Mutating a nanobody against a Bacillota C_GCAxxG_C_C family protein

The target was a C_GCAxxG_C_C family protein from Bacillota: MNREDYAVSLRNRGYNCAQAVICAFADQCDLSEEQLFAVSECFGSGLGCTEGTCGALTAACMLAGLTTSSRHLDHPDSKARTYMTERNVIHDFKQQAGALVCRDIKGLDTGKVLCECEECVRIAVRLAEQYLFAQEVE

The starting nanobody, numbered sequentially along its chain, was: QVQLQESGGGLVEAGGSLRLSCLGSGLNSFFLAMGWFRQAPGKEREFVASIPLSSGSTNYADSVKGRFTISRDNAKNTVYLQMSSLKPEDTAVYYCAGVSDDSGLVWGQGTQVTVSS

The two are predicted to dock like this:
Amino acid sequence: MNREDYAVSLRNRGYNCAQAVICAFADQCDLSEEQLFAVSECFGSGLGCTEGTCGALTAACMLAGLTTSSRHLDHPDSKARTYMTERNVIHDFKQQAGALVCRDIKGLDTGKVLCECEECVRIAVRLAEQYLFAQEVE
Amino acid sequence: QVQLQESGGGLVEAGGSLRLSCLGSGLNSFFLAMGWFRQAPGKEREFVASIPLSSGSTNYADSVKGRFTISRDNAKNTVYLQMSSLKPEDTAVYYCAGVSDDSGLVWGQGTQVTVSS
Repeated sequence: MNREDYAVSLRNRGYNCAQAVICAFADQCDLSEEQLFAVSECFGSGLGCTEGTCGALTAACMLAGLTTSSRHLDHPDSKARTYMTERNVIHDFKQQAGALVCRDIKGLDTGKVLCECEECVRIAVRLAEQYLFAQEVE
Repeated sequence: QVQLQESGGGLVEAGGSLRLSCLGSGLNSFFLAMGWFRQAPGKEREFVASIPLSSGSTNYADSVKGRFTISRDNAKNTVYLQMSSLKPEDTAVYYCAGVSDDSGLVWGQGTQVTVSS
């Protein structure tokens, strides 16, 4: 099962979009799946209120932090690298999903859904593979 | 499965008032945001008003500002559209819409509003 299908399967078991995306990469992280599940829970459905960033995109951005941060607590020195990496994810997500903000993607003020929730998850997983985990493709 | 049920439509004279209601029901029927759309015969469905859960911000189409008020009662899982100063141009089928965590954008079946001149 590829990571896109795995992430969708997690969502079908009740994970929100952020949890589904980040937990699909639990084997690539030195945090447990339970820790990833808990920390990402608040980002679902646009910060739980539709007004925030898409949870699937936010989860991909969290993966960017986990993979690019130096974790130098005494001498923070990696944020520019992380921002540059996540900009690629964010840019391509916006082009594919049509927007960044949950309420815009879901069409609350237009009646036109720009990207269905399952596809937002798939886009975020593909972008994380492409920009963060490119060596995973065999 | 979440569902939305509109009520309160009917025939009203121009200049009159009408209140539409929309009740959310079903498993996981908590809606993060709700709104109203309308569709006149031969036209595309158009946005009327929306009300998000957390910010309290409302949004209105320019054509209804000052005449329509959206509100919600979270304890009753209900959104309202108070319509006043009604015009024949407001004649349409009015649809409730909601954003659910599980279902995305969900629609009701519609209620007819007819404004006579």

All structures and binding effects described here came from computational predictions, and none was measured.

Round 1 combined N59S and D101V. The binder's Asn59, in CDR2, grazed target Asp109, while Asp101 in CDR3 hydrogen-bonded to target Ser45. Computed binding went down sharply from the starting design, which remained the baseline. No reliable pose emerged. Valine's side chain cannot hydrogen-bond, so losing the Ser45 bond was a plausible cause, though N59S could have contributed.

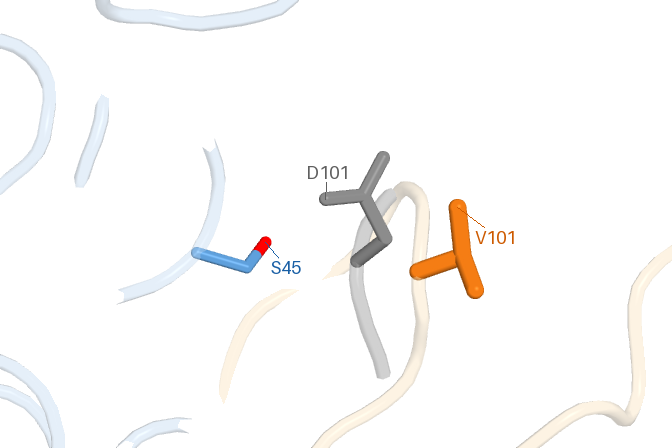
D101V beside target Ser45, with the old side chain gray, the new one orange and the target blue. The close-ups each come from a single predicted structure, whose polar contacts are dashed; the text follows the consensus of the predictions, so the two can differ.

Round 2 tried F30G in CDR1 and G56A in CDR2, where neither original residue kept a consistent contact with the target. The variant ranked higher, and both mutations entered the baseline. The new residues made no lasting contacts either, so direct interactions did not explain the gain. An effect on loop shape was possible.

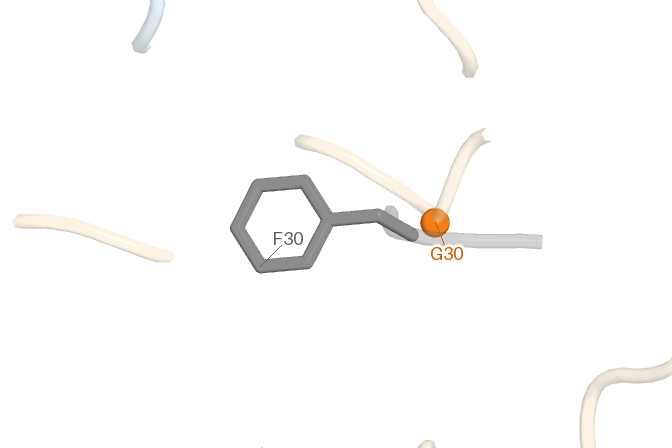
F30G, with no target residue near enough to draw.

Round 3 made two CDR3 mutations, D101S and L105T. Asp101 had hydrogen-bonded to target Ser45, and Leu105 had rested against target Gly111. Predicted affinity decreased steeply, and the complex could not be modelled with confidence. Serine may have been a poor substitute for the longer, charged aspartate, but the leucine's packing surface was reduced at the same time.

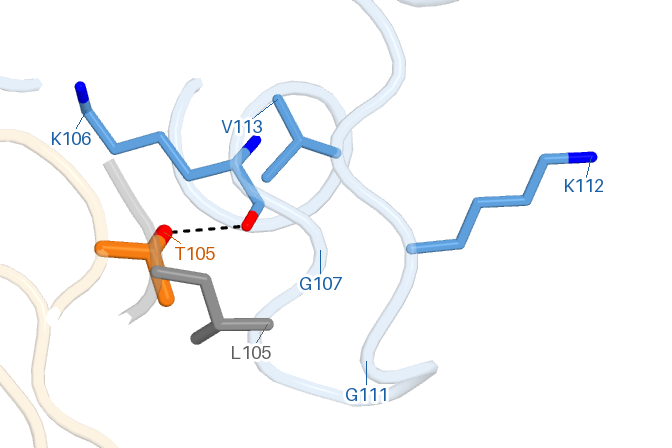
L105T with target Lys106, Gly107 and Gly111 through Val113.

Round 4 paired P52N with L105F. Pro52 in CDR2 had lain against target Glu51, and the binder's Leu105 against target Gly111. This was a far poorer predicted binder than the baseline, with no dependable pose. Releasing proline's backbone restraint or introducing a bulky ring could each have been responsible.

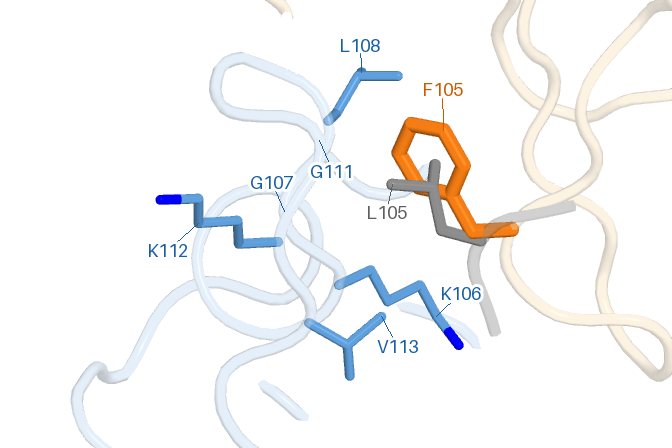
L105F near target Lys106, Leu108, Gly111 and Val113.

Round 5 put L105T together with M34F. Met34 in CDR1 had only brushed target Leu108, and Leu105 in CDR3 had met target Gly111. The design ranked lower than the baseline. The binder's Thr105 hydrogen-bonded to the backbone of target Lys106, while Phe34 stayed marginal. Elsewhere, binder Leu53 gained packing against target Cys49, and binder Leu32 lost it against target Thr50. Because L105T still allowed a pose here, D101S became the likelier cause of the larger drop in round 3.

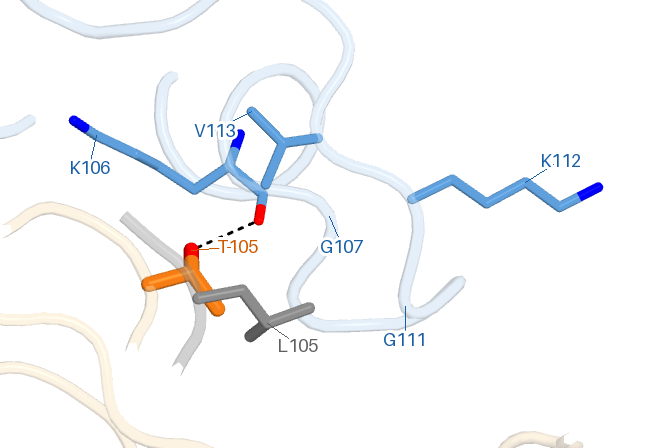
L105T among target Lys106, Gly107, Gly111, Lys112 and Val113.

Round 6 introduced S50G and S100E. Ser50 in CDR2 had hydrogen-bonded to target Arg103 and Asp109 and pressed against Leu108, whereas Ser100 in CDR3 had just reached target Lys106. Computed binding went down a long way. Neither replacement held a contact, although binder Val99 gained packing with target Leu108 and the backbone of binder Ser103 bonded to target Lys106. Removing the Ser50 hydroxyl, which suited its charged neighbours, seemed the likelier cost.

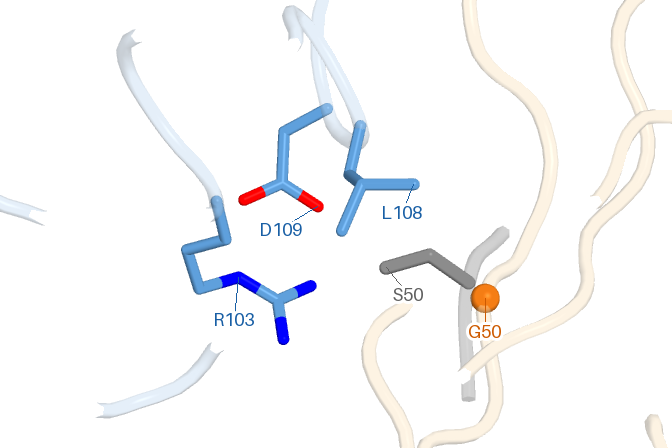
S50G facing target Arg103, Leu108 and Asp109.

Round 7 tested A33F and L105E. Ala33 in CDR1 had sat against target Leu108, and Leu105 in CDR3 against target Gly111. The variant was expected to be a much weaker binder, and its placement was uncertain. Phenylalanine may have crowded a space suited to a methyl group, while glutamate put a charge where a nonpolar side chain had been.

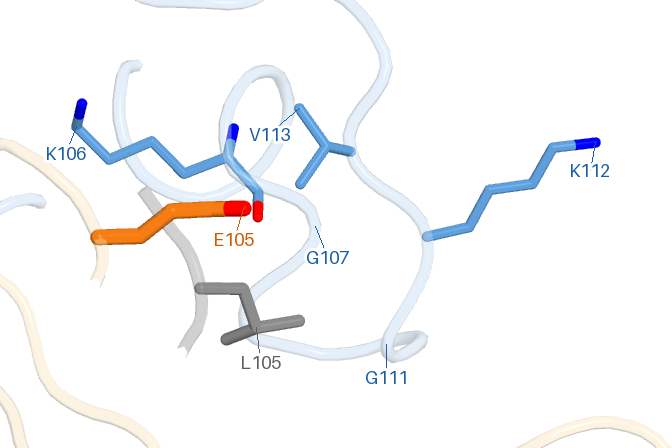
L105E alongside target Lys106, Gly111, Lys112 and Val113.

Round 8 brought in S54G and L105I. Ser54 in CDR2 had skimmed target Cys49 and Glu51, and binder Leu105 had contacted target Gly111. Predicted affinity decreased. The new Ile105 reached target Gly107, Gly111 and Val113, and the backbone of binder Ser100 bonded to target Lys106. In CDR2, however, Gly54 held no contact and Ser57 lost its hydrogen bond to target Glu51. Those losses may have outweighed the broader packing.

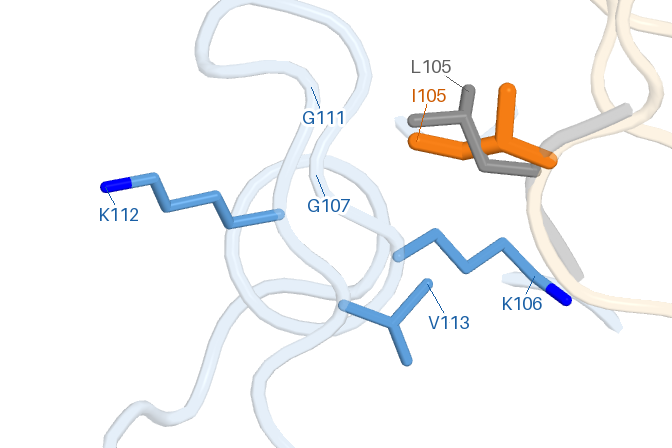
L105I with target Lys106, Gly107, Gly111 and Val113.

Round 9 combined A33W with D102A. Binder Ala33 had touched target Leu108, and Asp102 in CDR3 had made glancing contact with target Arg11. The pair ranked far lower than the baseline. Both replacements kept those contacts, and binder Val99 gained one with Leu108. But framework Phe37 came away from target Asp109, and binder Ser50 lost its bond to target Arg103 and its packing against Leu108. The large indole probably pushed this patch apart.

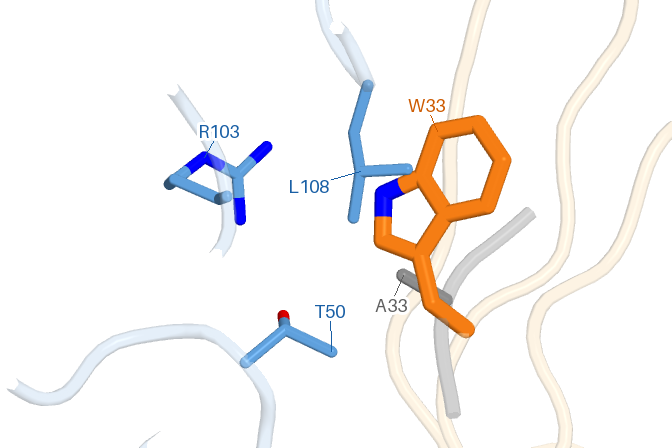
A33W beside target Thr50, Arg103 and Leu108.

Round 10 tried A33S and S55G, altering the binder's Ala33 next to target Leu108 and its Ser55, a CDR2 residue hydrogen-bonded to target Glu51. Computed binding went down heavily, and no trustworthy pose was found. A hydroxyl may have suited the greasy leucine poorly, and glycine offered no side chain to bond with the glutamate.

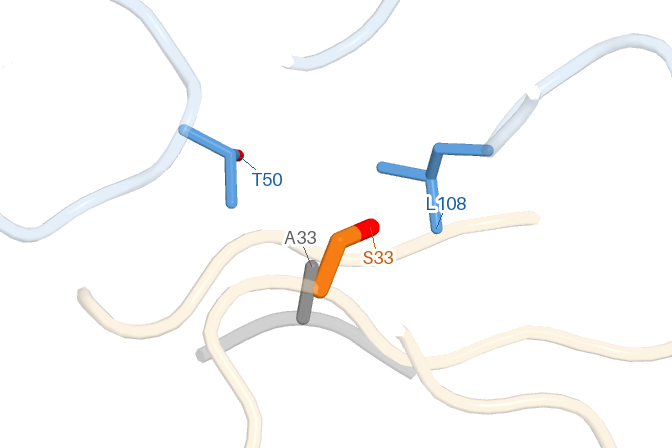
A33S, with the variant laid onto the earlier design's pose, near target Thr50 and Leu108.

In round 11 the mutations were S57V and L105V. Ser57 in CDR2 had hydrogen-bonded to target Glu51, while binder Leu105 had leaned on target Gly111. The result was a much poorer predicted binder without a well-defined pose. The missing hydroxyl at 57 and the shorter reach at 105 were both possible causes.

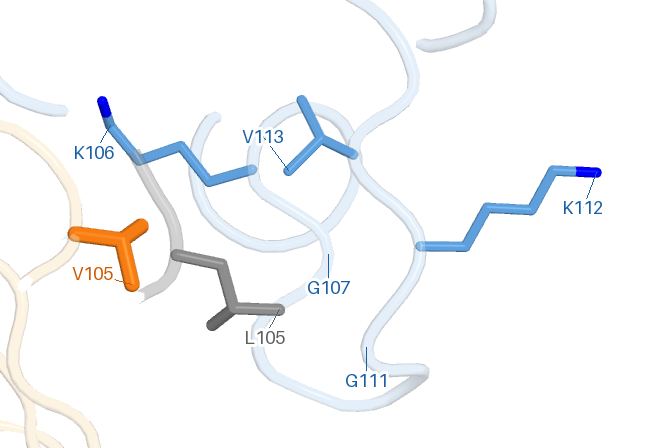
L105V near target Lys106, Gly107, Gly111 and Val113.

Round 12 joined A33L to L105Y, at the binder positions contacting target Leu108 and Gly111, respectively. Predicted affinity decreased greatly. There was no reliable complex to inspect, but both side chains had grown, so crowding was a reasonable guess.

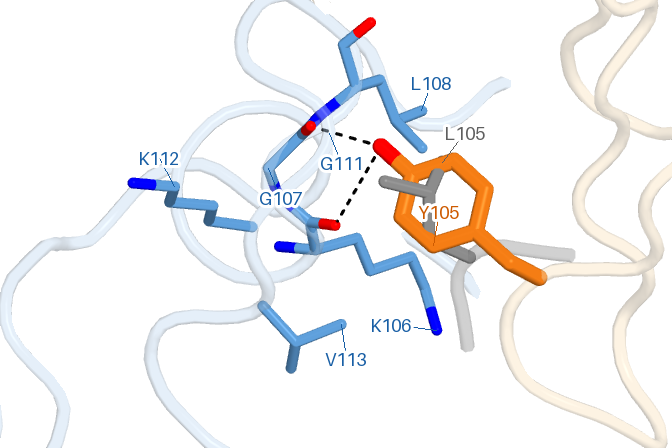
L105Y with target Lys106, Leu108, Gly111 and Val113.

Round 13 changed adjacent CDR1 residues through L32I and A33T. Leu32 had nestled against target Thr50, and Ala33 against target Leu108. This design ranked far lower and could not be placed convincingly. Both replacements branch close to the backbone, which may have distorted the loop's fit.

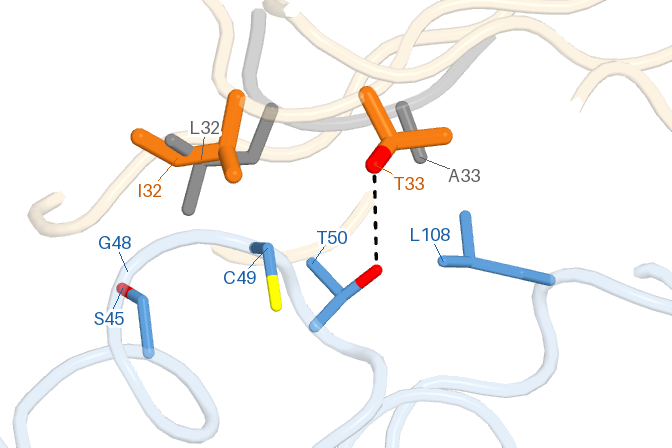
L32I and A33T with target Ser45, Gly48, Cys49, Thr50 and Leu108.

Round 14 tested L32K and S103T. Binder Leu32 had contacted target Thr50, and Ser103 in CDR3 had lightly touched target Lys106. A far weaker binder was expected, and the round 2 design remained the baseline. The pose was again unresolved. Putting a charge at a nonpolar contact could have been costly, though the two mutations were not separated.

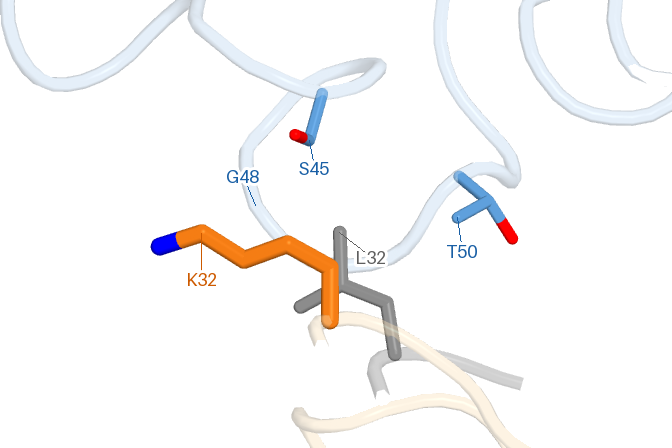
L32K beside target Ser45, Gly48 and Thr50.

Round 15 introduced P52I and V99I. In the baseline, binder Pro52 lay against target Glu51, and Val99 in CDR3 against target Lys106. Computed binding went up, and both mutations were carried forward. The binder's Ile52 kept the Glu51 contact, while its Ile99 spanned target Thr50, Lys106 and Leu108. The extra carbon at 99 plausibly filled that space better, although neither mutation was tested alone. The gain came despite binder Ser57 losing its hydrogen bond to Glu51, suggesting that this bond was dispensable.

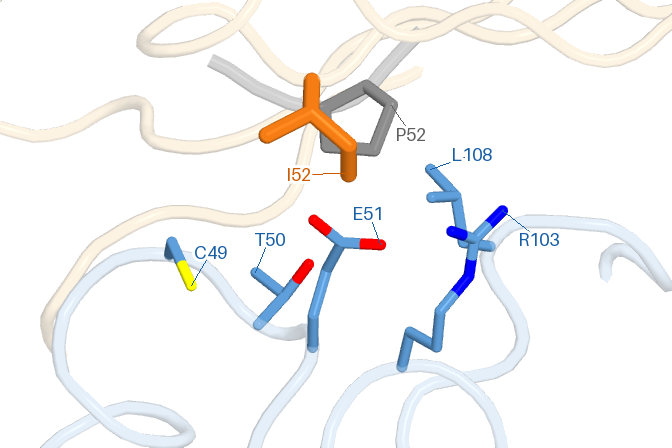
P52I among target Cys49, Thr50, Glu51, Arg103 and Leu108.

Round 16 applied I52H and N59R to the new baseline, in which binder Ile52 rested on target Glu51 and binder Asn59 hydrogen-bonded to target Asp109. Predicted affinity decreased sharply. His52 kept the packing and hydrogen-bonded to target Glu51, Arg103 and the Cys49 backbone. Arg59 formed a salt bridge with Asp109 but sat close to the likewise positive Arg103. Target Leu108 lost its packing with binder Ala33 and Ser50, while gaining binder Leu105. Charge repulsion and the disturbed fit around Leu108 may have cost more than the new polar bonds returned.

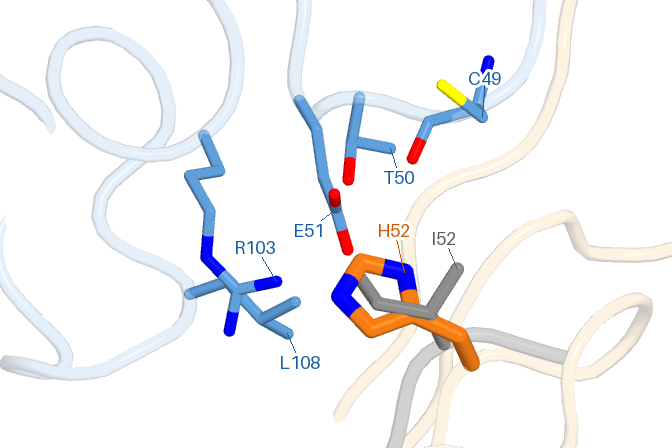
I52H with target Cys49, Glu51, Arg103 and Leu108.

Round 17 placed S103W and G104Y in CDR3. The Ser103 backbone had hydrogen-bonded to target Lys106, and Gly104 had grazed target Lys106 and Cys117. The variant ranked lower than the baseline. Tyr104 lay against target Lys106, Val113, Glu116 and Cys117 and bonded to the Cys117 backbone, but binder Trp103 found no stable partner. Losing the original backbone bond, or glycine's flexibility, may have outweighed the added surface.

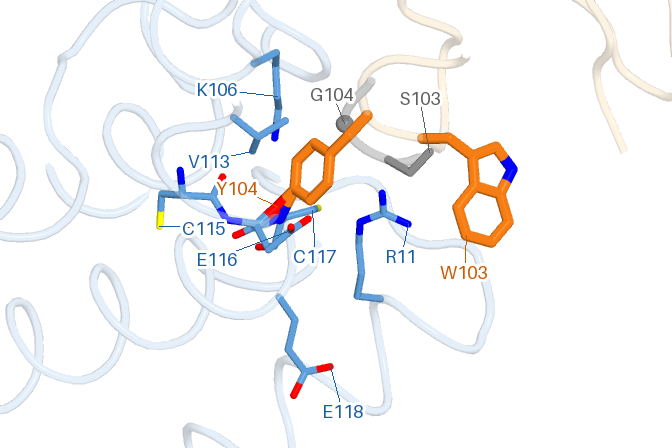
G104Y and S103W near target Arg11, Lys106, Val113, Glu116 and Cys117.

Round 18 paired S100I with D102G in CDR3. Ser100 had scarcely met target Lys106, and the Asp102 backbone had hydrogen-bonded to target Arg11. Computed binding was essentially unchanged, and the baseline was kept. The binder's Ile100 made no persistent contact, and its Gly102 preserved the Arg11 bond, which needed no side chain. Binder Asp101 lost its backbone bond to target Ser45 at no evident net cost.

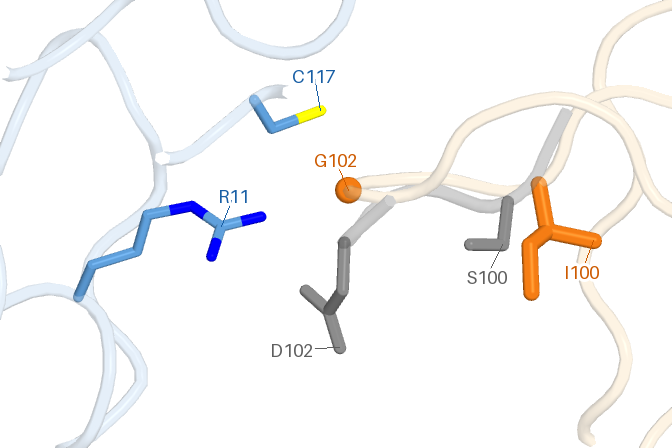
D102G and S100I with target Arg11 and Cys117.

The best design overall came from round 15 and carried F30G, P52I, G56A and V99I. It ranked far higher than the start, with a confidently predicted interface: QVQLQESGGGLVEAGGSLRLSCLGSGLNSGFLAMGWFRQAPGKEREFVASIILSSASTNYADSVKGRFTISRDNAKNTVYLQMSSLKPEDTAVYYCAGISDDSGLVWGQGTQVTVSS

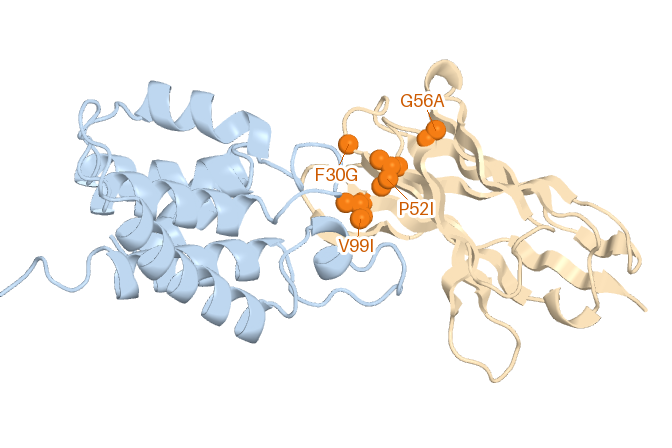
The whole final complex, with the target pale blue, the binder pale orange and side chains that differ from the start as orange spheres.

Against this target, the predictions favored a close fit around its Leu108 and Asp109. On the binder, that meant a small Ala33, hydrogen-bonding side chains at Ser50 and Asn59, and the framework aromatics Phe37 and Phe47, which were never varied. Nonpolar binder residues carried much of the rest: Leu32 on target Gly48 and Thr50, Ile52 on target Glu51, Ile99 across target Thr50, Lys106 and Leu108, and Leu105 with Trp107 on target Gly111. In CDR3, the predictions favored keeping Asp101 for target Ser45, with backbone bonds from positions 102 and 103 reaching target Arg11 and Lys106.

Every variant that replaced binder Leu32, Ala33, Ser50, Asn59, Asp101 or Leu105 ranked lower, although paired mutations left individual blame uncertain. The predictions argued against bulk at binder position 33, a positive charge near target Arg103, and paired aromatics at binder positions 103 and 104. Added contacts often failed to improve computed binding when the existing fit was disturbed.